Designing a minibinder against a GGDEF domain-containing protein

The target is a GGDEF domain-containing protein from unclassified Caudoviricetes, or possibly one domain of it: MKKLTREELIELVKELSIDWTGAYNRNYKIDLEEYEIVYIDLNDLKEFNDKLGHLEGDVYIQYTVNLIKAHLHPEKDILIRWGGDEFVVISDIAYNLCNTLNIYPELSCGYGKGKTIEEAIVQADSMMYKNKKSKKLRYSKED

The starting design is a 74-residue minibinder: MTEEELEEELKRLMPEMEERLAEVVRYRKLALDDDYSKEERRRYFKEFRKAGIRLYESIKRYQRIKAELERVKQ

Structure prediction before any mutation:
Amino acid sequence: MKKLTREELIELVKELSIDWTGAYNRNYKIDLEEYEIVYIDLNDLKEFNDKLGHLEGDVYIQYTVNLIKAHLHPEKDILIRWGGDEFVVISDIAYNLCNTLNIYPELSCGYGKGKTIEEAIVQADSMMYKNKKSKKLRYSKED
Amino acid sequence: MTEEELEEELKRLMPEMEERLAEVVRYRKLALDDDYSKEERRRYFKEFRKAGIRLYESIKRYQRIKAELERVKQ
């Protein structure tokens, strides 16, 4: 049986680290000198679960992941599920991607960079929170 | 497709995506509206899901056309 090359092993590990949404899980190892990210929170997941049921909540999560992935480069961009309703995208166009994804009522996004993903998240958090607050006001008023 | 045809398709897709996003927003709101029964909200959720699939398909087409246009311009 032929042994896998280093690149083939890396690709296999990526495939095995994907959760049910199709995003990498938080334990997926990435080795970059600097990260530019989009930190993403899903809006209203608790409300969907409470008003419709947990099956509908899971469908809502899958829909939002598909929406994010539709904007990603399949080979260059990395999507990580950071928590139950939190995602991180690693991308060399993260700032522009953040602005694009923020048009959706389902998503609140912030841009950040740092030497670790955690440092980049700290930078992104205030922007993500500001966009979350702004969207609650915007969509409540329009209806 | 020619460069001109690709550019025209992107221009057609923009208002289509805007309309489909508006449909998603509408059904999302109805699916969470307490004025409706749980059964009615679940029916609106199914419409939200259908609208979301249509929006997703338009976005994917837009991204493919945009990528092809950049390739042709090189």
């Amino acid at each position: 049986m032929k042994k896998l090359t280093r690149e083939e092993l890396i690709e296999l590990v990526k495939e095995l680290s994907i959760d049910w949404t199709g995003a990498y899980n938080r334990n997926y190892k990435i080795d970059l000198e600097e990260y530019e990210i989009v930190y993403i929170d899903l809006n209203d997941l608790k409300e969907f679960n409470d008003k419709l049921g947990h099956l509908e909540g899971d469908v809502y999560i899958q829909y939002t992941v598909n929406l994010i992935k539709a904007h990603l480069h399949p080979e260059k961009d990395i999507l990580i599920r950071w928590g139950g309703d939190e995602f991180v995208v690693i991308s060399d166009i993260a700032y522009n991607l953040c602005n694009t994804l923020n048009i959706y009522p389902e998503l609140s996004c912030g841009y950040g960079k740092g030497k670790t993903i955690e440092e980049a998240i700290v930078q992104a958090d205030s922007m993500m929170y500001k966009n979350k607050k702004s969207k609650k006001l915007r969509y409540s008023k329009e209806d | 497709m020619t460069e001109e045809e690709l550019e025209e398709e992107l221009k057609r897709l923009m208002p289509e995506m805007e309309e489909r996003l508006a449909e998603v927003v509408r059904y999302r709101k109805l699916a969470l509206d307490d004025d409706y029964s749980k059964e009615e909200r679940r029916r609106y959720f199914k419409e939200f899901r259908k609208a979301g699939i249509r929006l997703y398909e338009s976005i994917k087409r837009y991204q493919r056309i945009k990528a092809e246009l950049e390739r042709v311009k090189q």

The site is largely helical. Target Phe48, Leu52, Val59, Tyr60 and Tyr63 form a hydrophobic surface, bordered by the charged Asp44, Lys51 and Glu56. The site continues to target Ala70 and His71 and to a loop bearing Tyr104 and Pro105. The binder meets it with two helices joined by a loop.

All structures and outcomes here are computed rather than measured. Each mutant is made from, and compared with, the best design so far, called the parent sequence.

1. Binder Arg41, in the second helix, hydrogen-bonds to the backbone of target Lys51. Does changing Arg41 to Lys tend to improve or spoil binding? Result: It seems to do neither in the prediction. Lysine loses the bond and only grazes target Lys51 and Leu52, which suggests that the bond is dispensable.

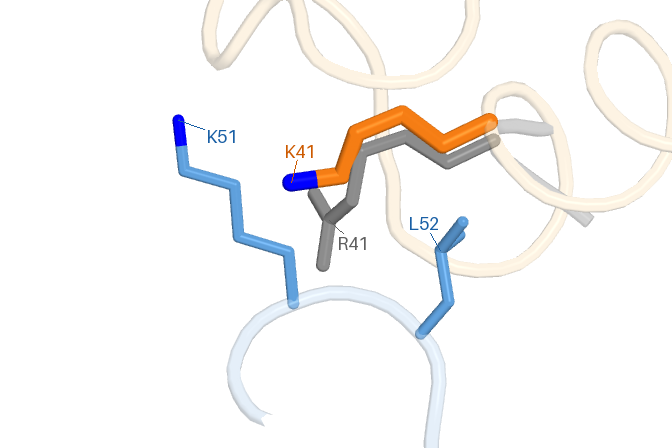
Arg41 to Lys, with the old side chain gray, the new one orange, and target Lys51 and Leu52 blue. Dashes in these pictures mark polar contacts in a single prediction; a bond that most other predictions lack is treated as absent in the text.

2. Next door, binder Arg42 forms a salt bridge with target Glu56 and hydrogen-bonds to the backbone of Leu52. Does Arg42 to Ile reduce binding? Result: No, predicted binding holds. Isoleucine hardly reaches either partner. Polar contacts compete with water, which may explain why losing these costs so little.

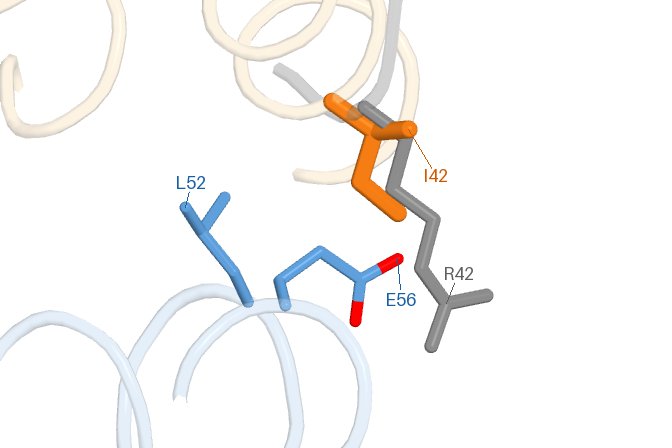
Arg42 to Ile, beside target Leu52 and Glu56.

3. Binder Lys29, in the first helix, just brushes target Tyr139 and Asp143. Does Lys29 to Arg raise, lower or preserve binding? Result: It preserves predicted binding. Arginine keeps the charge and a faint contact with target Tyr139, as fits a peripheral position.

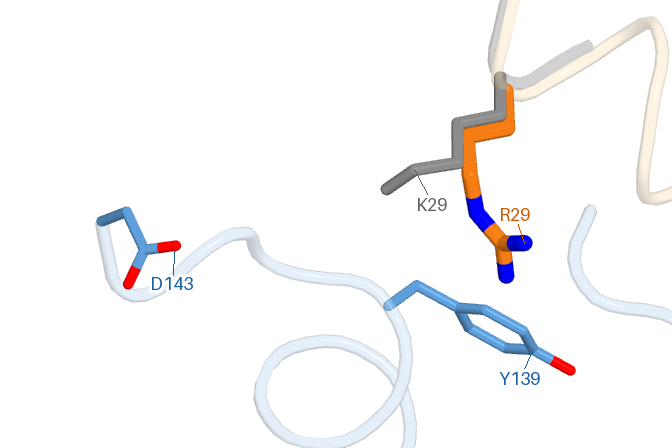
Lys29 to Arg, with target Tyr139 and Asp143.

4. Binder Gln63, far along the second helix, makes only glancing contact with target Ala70 and His71. In what direction, if any, would Gln63 to Asn move binding? Result: In neither direction; modelled binding stays put. The shorter amide hydrogen-bonds to the backbone of target Ala70, so a new bond need not bring a gain.

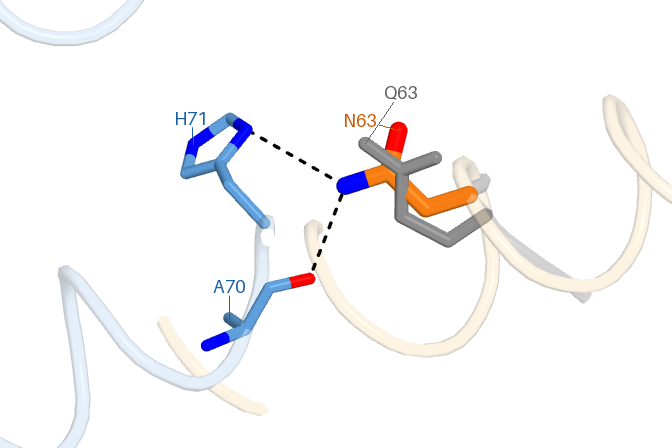
Gln63 to Asn, near target Ala70 and His71.

5. Binder Phe45, in the second helix, nestles against target Phe48, Leu52, Glu56 and Val59. Should we expect Phe45 to Ile to leave binding intact, or change it? Result: The predicted change is for the worse. Isoleucine keeps those partners except Val59. Elsewhere, binder Arg28 loses its hydrogen bonds to target Asn43 and Tyr60, and binder Val25 leaves target Pro105. Some new packing appears, but the broad ring probably seats the binder better than a smaller, branched side chain.

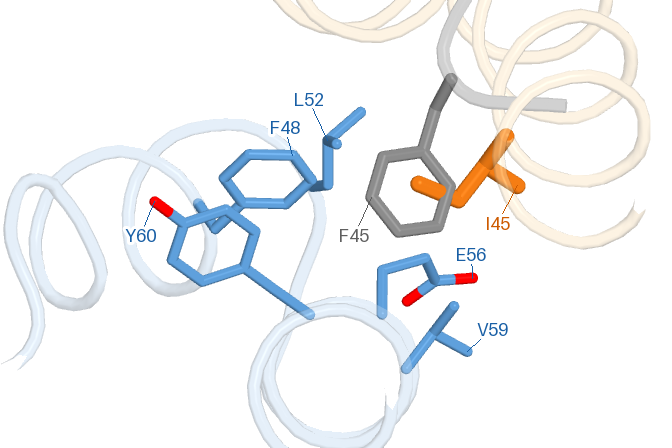
Phe45 to Ile, among target Phe48, Leu52, Glu56, Val59 and Tyr60.

6. Binder Ala31, late in the first helix, lies just within reach of target Leu52. If we change Ala31 to Phe, what happens to binding? Result: Predicted binding decreases sharply. The mutant cannot be placed reliably on the target, so no contacts explain the loss. There may simply be no room for a ring.

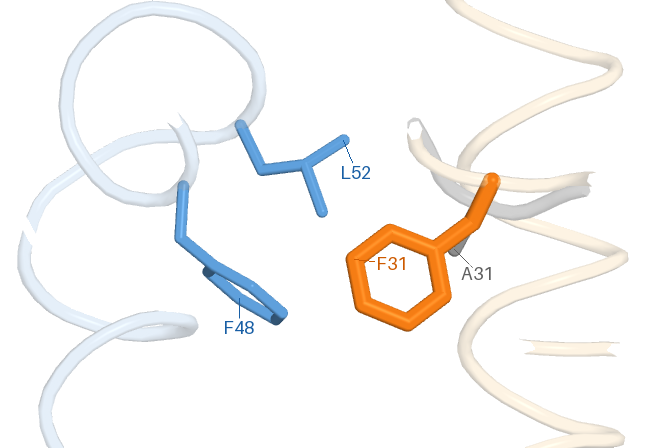
Ala31 to Phe, with target Phe48 and Leu52.

7. Binder Leu32, also in the first helix, rests on target Glu47 and Phe48, and its backbone hydrogen-bonds to target Lys51. Does Leu32 to Tyr tend to improve or spoil binding? Result: It is predicted to spoil it badly. No dependable bound arrangement emerges. Perhaps the long, rigid ring and its hydroxyl cannot fit where leucine sits.

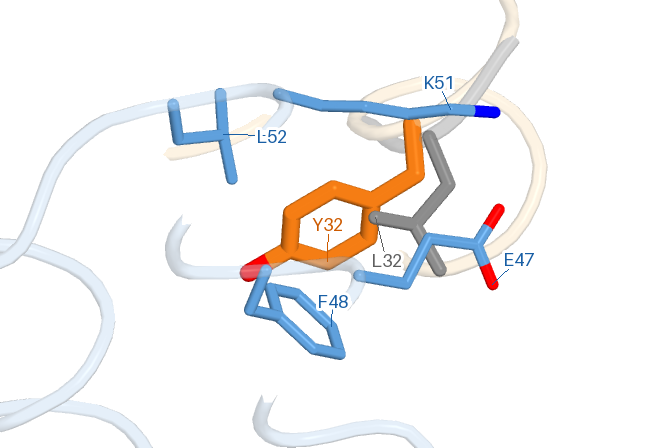
Leu32 to Tyr, laid onto the earlier design's pose, with target Glu47, Phe48, Lys51 and Leu52.

8. Binder Ile59, in the second helix, lies against target Ala70 and His71. Does Ile59 to Val reduce binding? Result: No, it increases predicted binding, and this mutant becomes the parent sequence. Valine, one carbon smaller, keeps target His71 and gives up Ala70. It may let the helix settle more comfortably, though the contacts alone do not explain the gain.

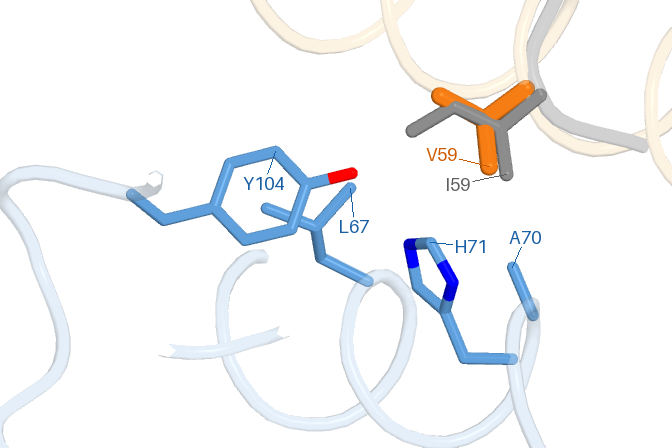
Ile59 to Val, with target Leu67, Ala70, His71 and Tyr104.

9. In the new parent sequence, binder Leu32 still meets target Glu47 and Phe48 and bonds through its backbone to Lys51. Does Leu32 to Met raise, lower or preserve binding? Result: It lowers predicted binding. Methionine keeps all these contacts, and binder Leu55 gains one with target Leu67, so the cause is not evident. A more flexible side chain may cost more to hold in place.

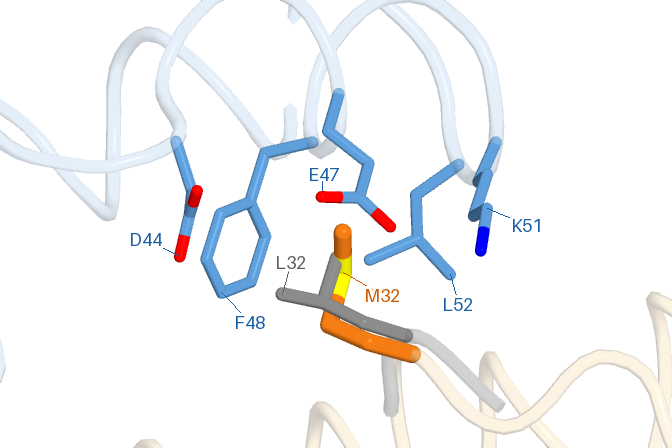
Leu32 to Met, with target Asp44, Glu47, Phe48, Lys51 and Leu52.

10. Binder Arg41 retains its hydrogen bond to the backbone of target Lys51. In what direction, if any, would Arg41 to Trp move binding? Result: Downward, by prediction. Tryptophan leans on target Lys51 and Leu52, while the first helix's contacts shift: binder Arg28 loses target Asn43 and Phe48, and binder Leu21 trades target Tyr104 for Pro105. Since lysine also drops the bond without harm, added bulk or lost charge is the likelier cause.

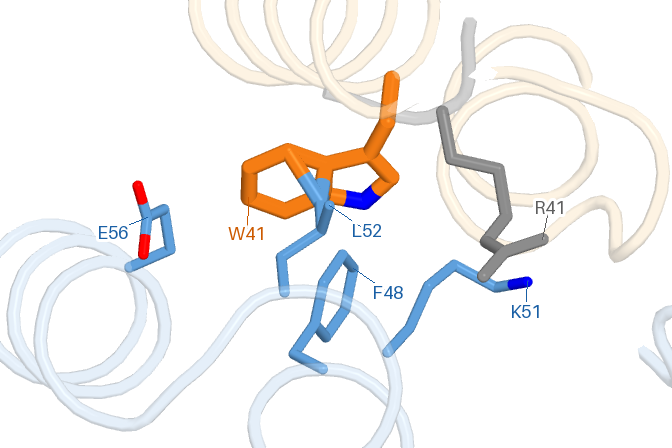
Arg41 to Trp, beside target Phe48, Lys51, Leu52 and Glu56.

11. Binder Asp35, in the connecting loop, has no lasting contact with the target. Should we expect Asp35 to Glu to leave binding intact, or change it? Result: It leaves modelled binding intact. Glutamate carries the same charge a little farther out and likewise finds no regular partner.

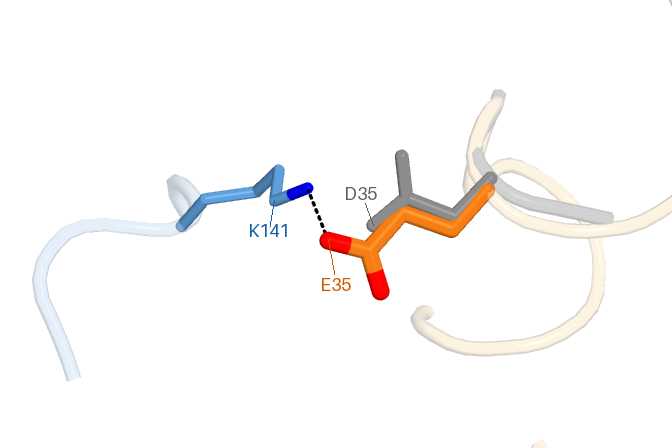
Asp35 to Glu, with target Lys141.

12. Binder Arg28, in the first helix, forms a salt bridge with target Asp44, hydrogen-bonds to Tyr60 and the Asn43 backbone, and lies against Phe48, Pro105 and Glu106. If we change Arg28 to Leu, what happens to binding? Result: Predicted binding decreases greatly. Leucine touches target Phe48, Tyr60 and Glu106 but makes none of the polar links. Packing alone apparently cannot replace arginine's reach and charge.

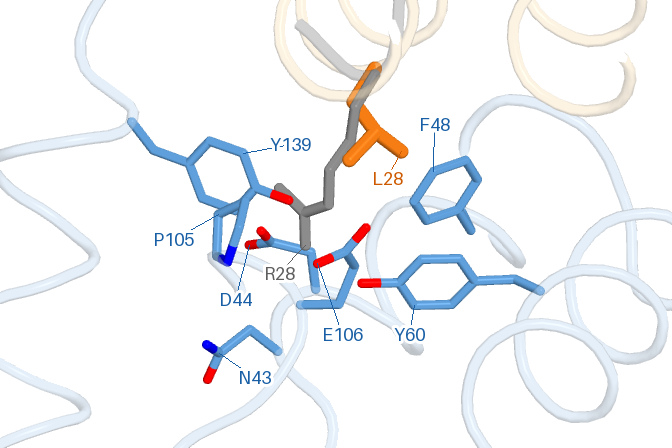
Arg28 to Leu, among target Asn43, Asp44, Phe48, Tyr60, Pro105, Glu106 and Tyr139.

13. Binder Lys38, early in the second helix, rests against target Leu52. Does Lys38 to Tyr tend to improve or spoil binding? Result: It seems to do neither, as computed. Tyrosine keeps the packing and hydrogen-bonds to the backbone of target Leu52, while binder Arg42 loses its own bond there. The two effects may cancel.

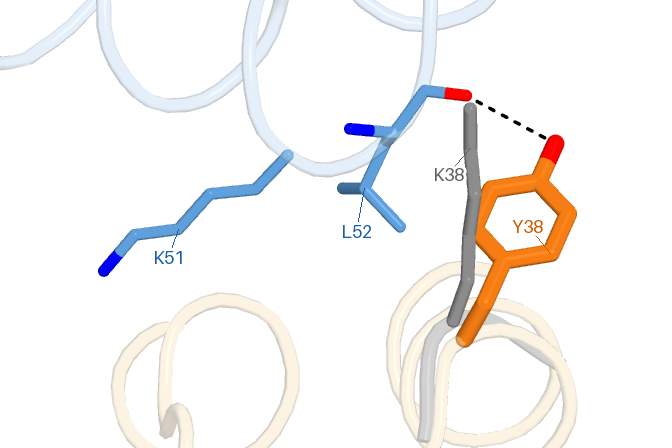
Lys38 to Tyr, near target Lys51 and Leu52.

14. Binder Gln63 still only skims target Ala70 and His71. Does Gln63 to Glu reduce binding? Result: No, it increases predicted binding, and Glu63 joins Val59 in the parent sequence. Glutamate lies against target Thr100 and hydrogen-bonds to it. A carboxylate is a strong acceptor, which may favor this partner, one that neither amide engages. Shifts elsewhere could also contribute: binder Leu21 and Val24 replace Val25 on target Pro105, and binder Leu32 now presses against target Lys51.

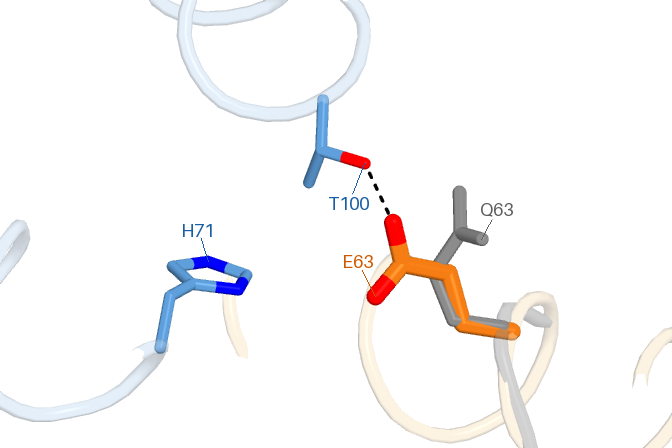
Gln63 to Glu, with the old binder laid onto the new pose, beside target His71 and Thr100.

15. Binder Ala31 now lightly touches target Lys51 and Leu52. Does Ala31 to Pro raise, lower or preserve binding? Result: It lowers predicted binding steeply. There is no trustworthy complex to inspect. Proline lacks the backbone hydrogen that a helix uses for bonding, so it probably distorts the end of the first helix.

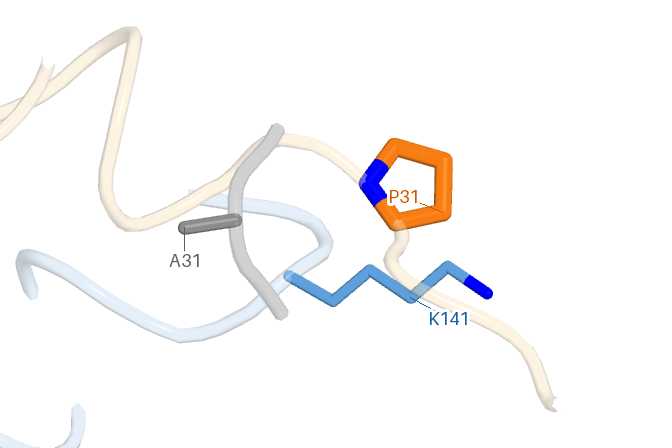
Ala31 to Pro, laid onto the earlier design's pose, with target Lys141.

16. Binder Leu32 now sits against target Glu47, Phe48 and Lys51. In what direction, if any, would Leu32 to Pro move binding? Result: Far downward, in the prediction. The binder's placement becomes uncertain. This substitution plausibly both removes leucine's packing and strains the helix.

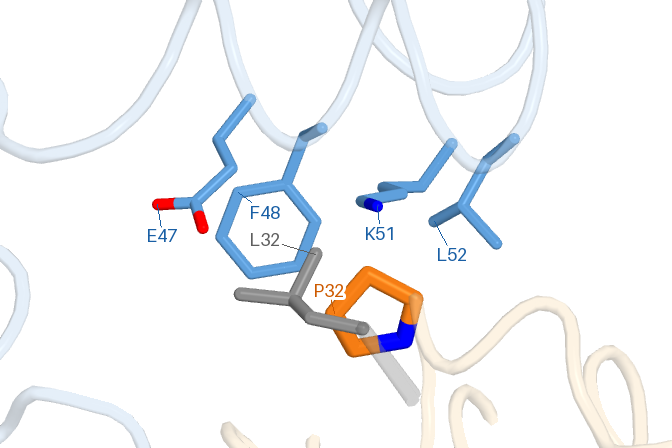
Leu32 to Pro, laid onto the earlier design's pose, with target Glu47, Phe48, Lys51 and Leu52.

17. Binder Arg49, in the second helix, lies along target Val59 and Tyr63. Should we expect Arg49 to Trp to leave binding intact, or change it? Result: The predicted change is much for the worse. Tryptophan keeps target Tyr63 but loses target Val59, while the binder's own Val59 picks up target Tyr104. A rigid ring may fit poorly where a slender chain lies, though these modest shifts do not fully explain so large a loss.

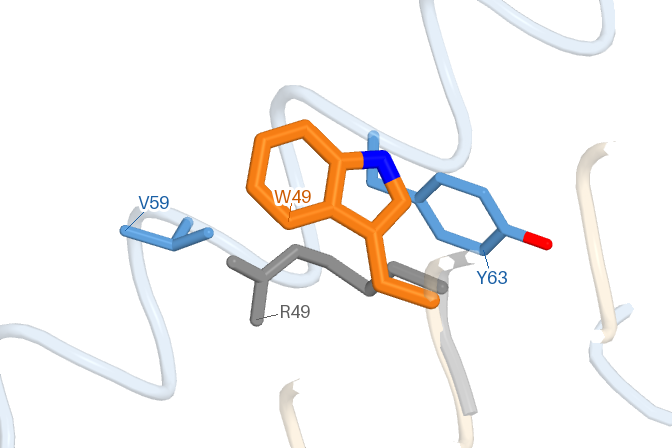
Arg49 to Trp, beside target Val59 and Tyr63.

The best design carries Ile59 to Val and Gln63 to Glu, has a confidently modelled interface, and is predicted to bind far better than the start: MTEEELEEELKRLMPEMEERLAEVVRYRKLALDDDYSKEERRRYFKEFRKAGIRLYESVKRYERIKAELERVKQ

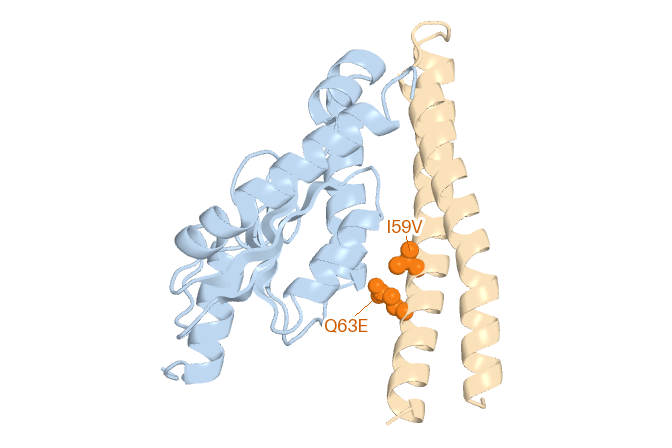
The whole final complex, with the target pale blue, the binder pale orange, and the substituted Val59 and Glu63 side chains as orange spheres.

What does this target want from a binder? In the first helix, the predictions favor Arg28, whose long, charged side chain reaches target Asp44, and Leu32, which fits against target Glu47, Phe48 and Lys51. Between them, position 31 does best with the small, helix-friendly alanine.

In the second helix, they favor aromatic Phe45 on the hydrophobic patch around target Phe48 and Leu52, and flexible Arg49 across target Val59 and Tyr63. The predicted gains come from subtle substitutions farther along: a compact valine at binder position 59, which ends up against target Ile103, and a glutamate at 63 that bonds to target Thr100.

Binder positions 29, 35, 38 and 42 each tolerate the one substitution tried, and 41 accepts lysine. The predictions disfavor proline at 31 or 32, large rings at 31, 32, 41 or 49, methionine at 32, isoleucine at 45, and trading Arg28's polar contacts for hydrophobic packing.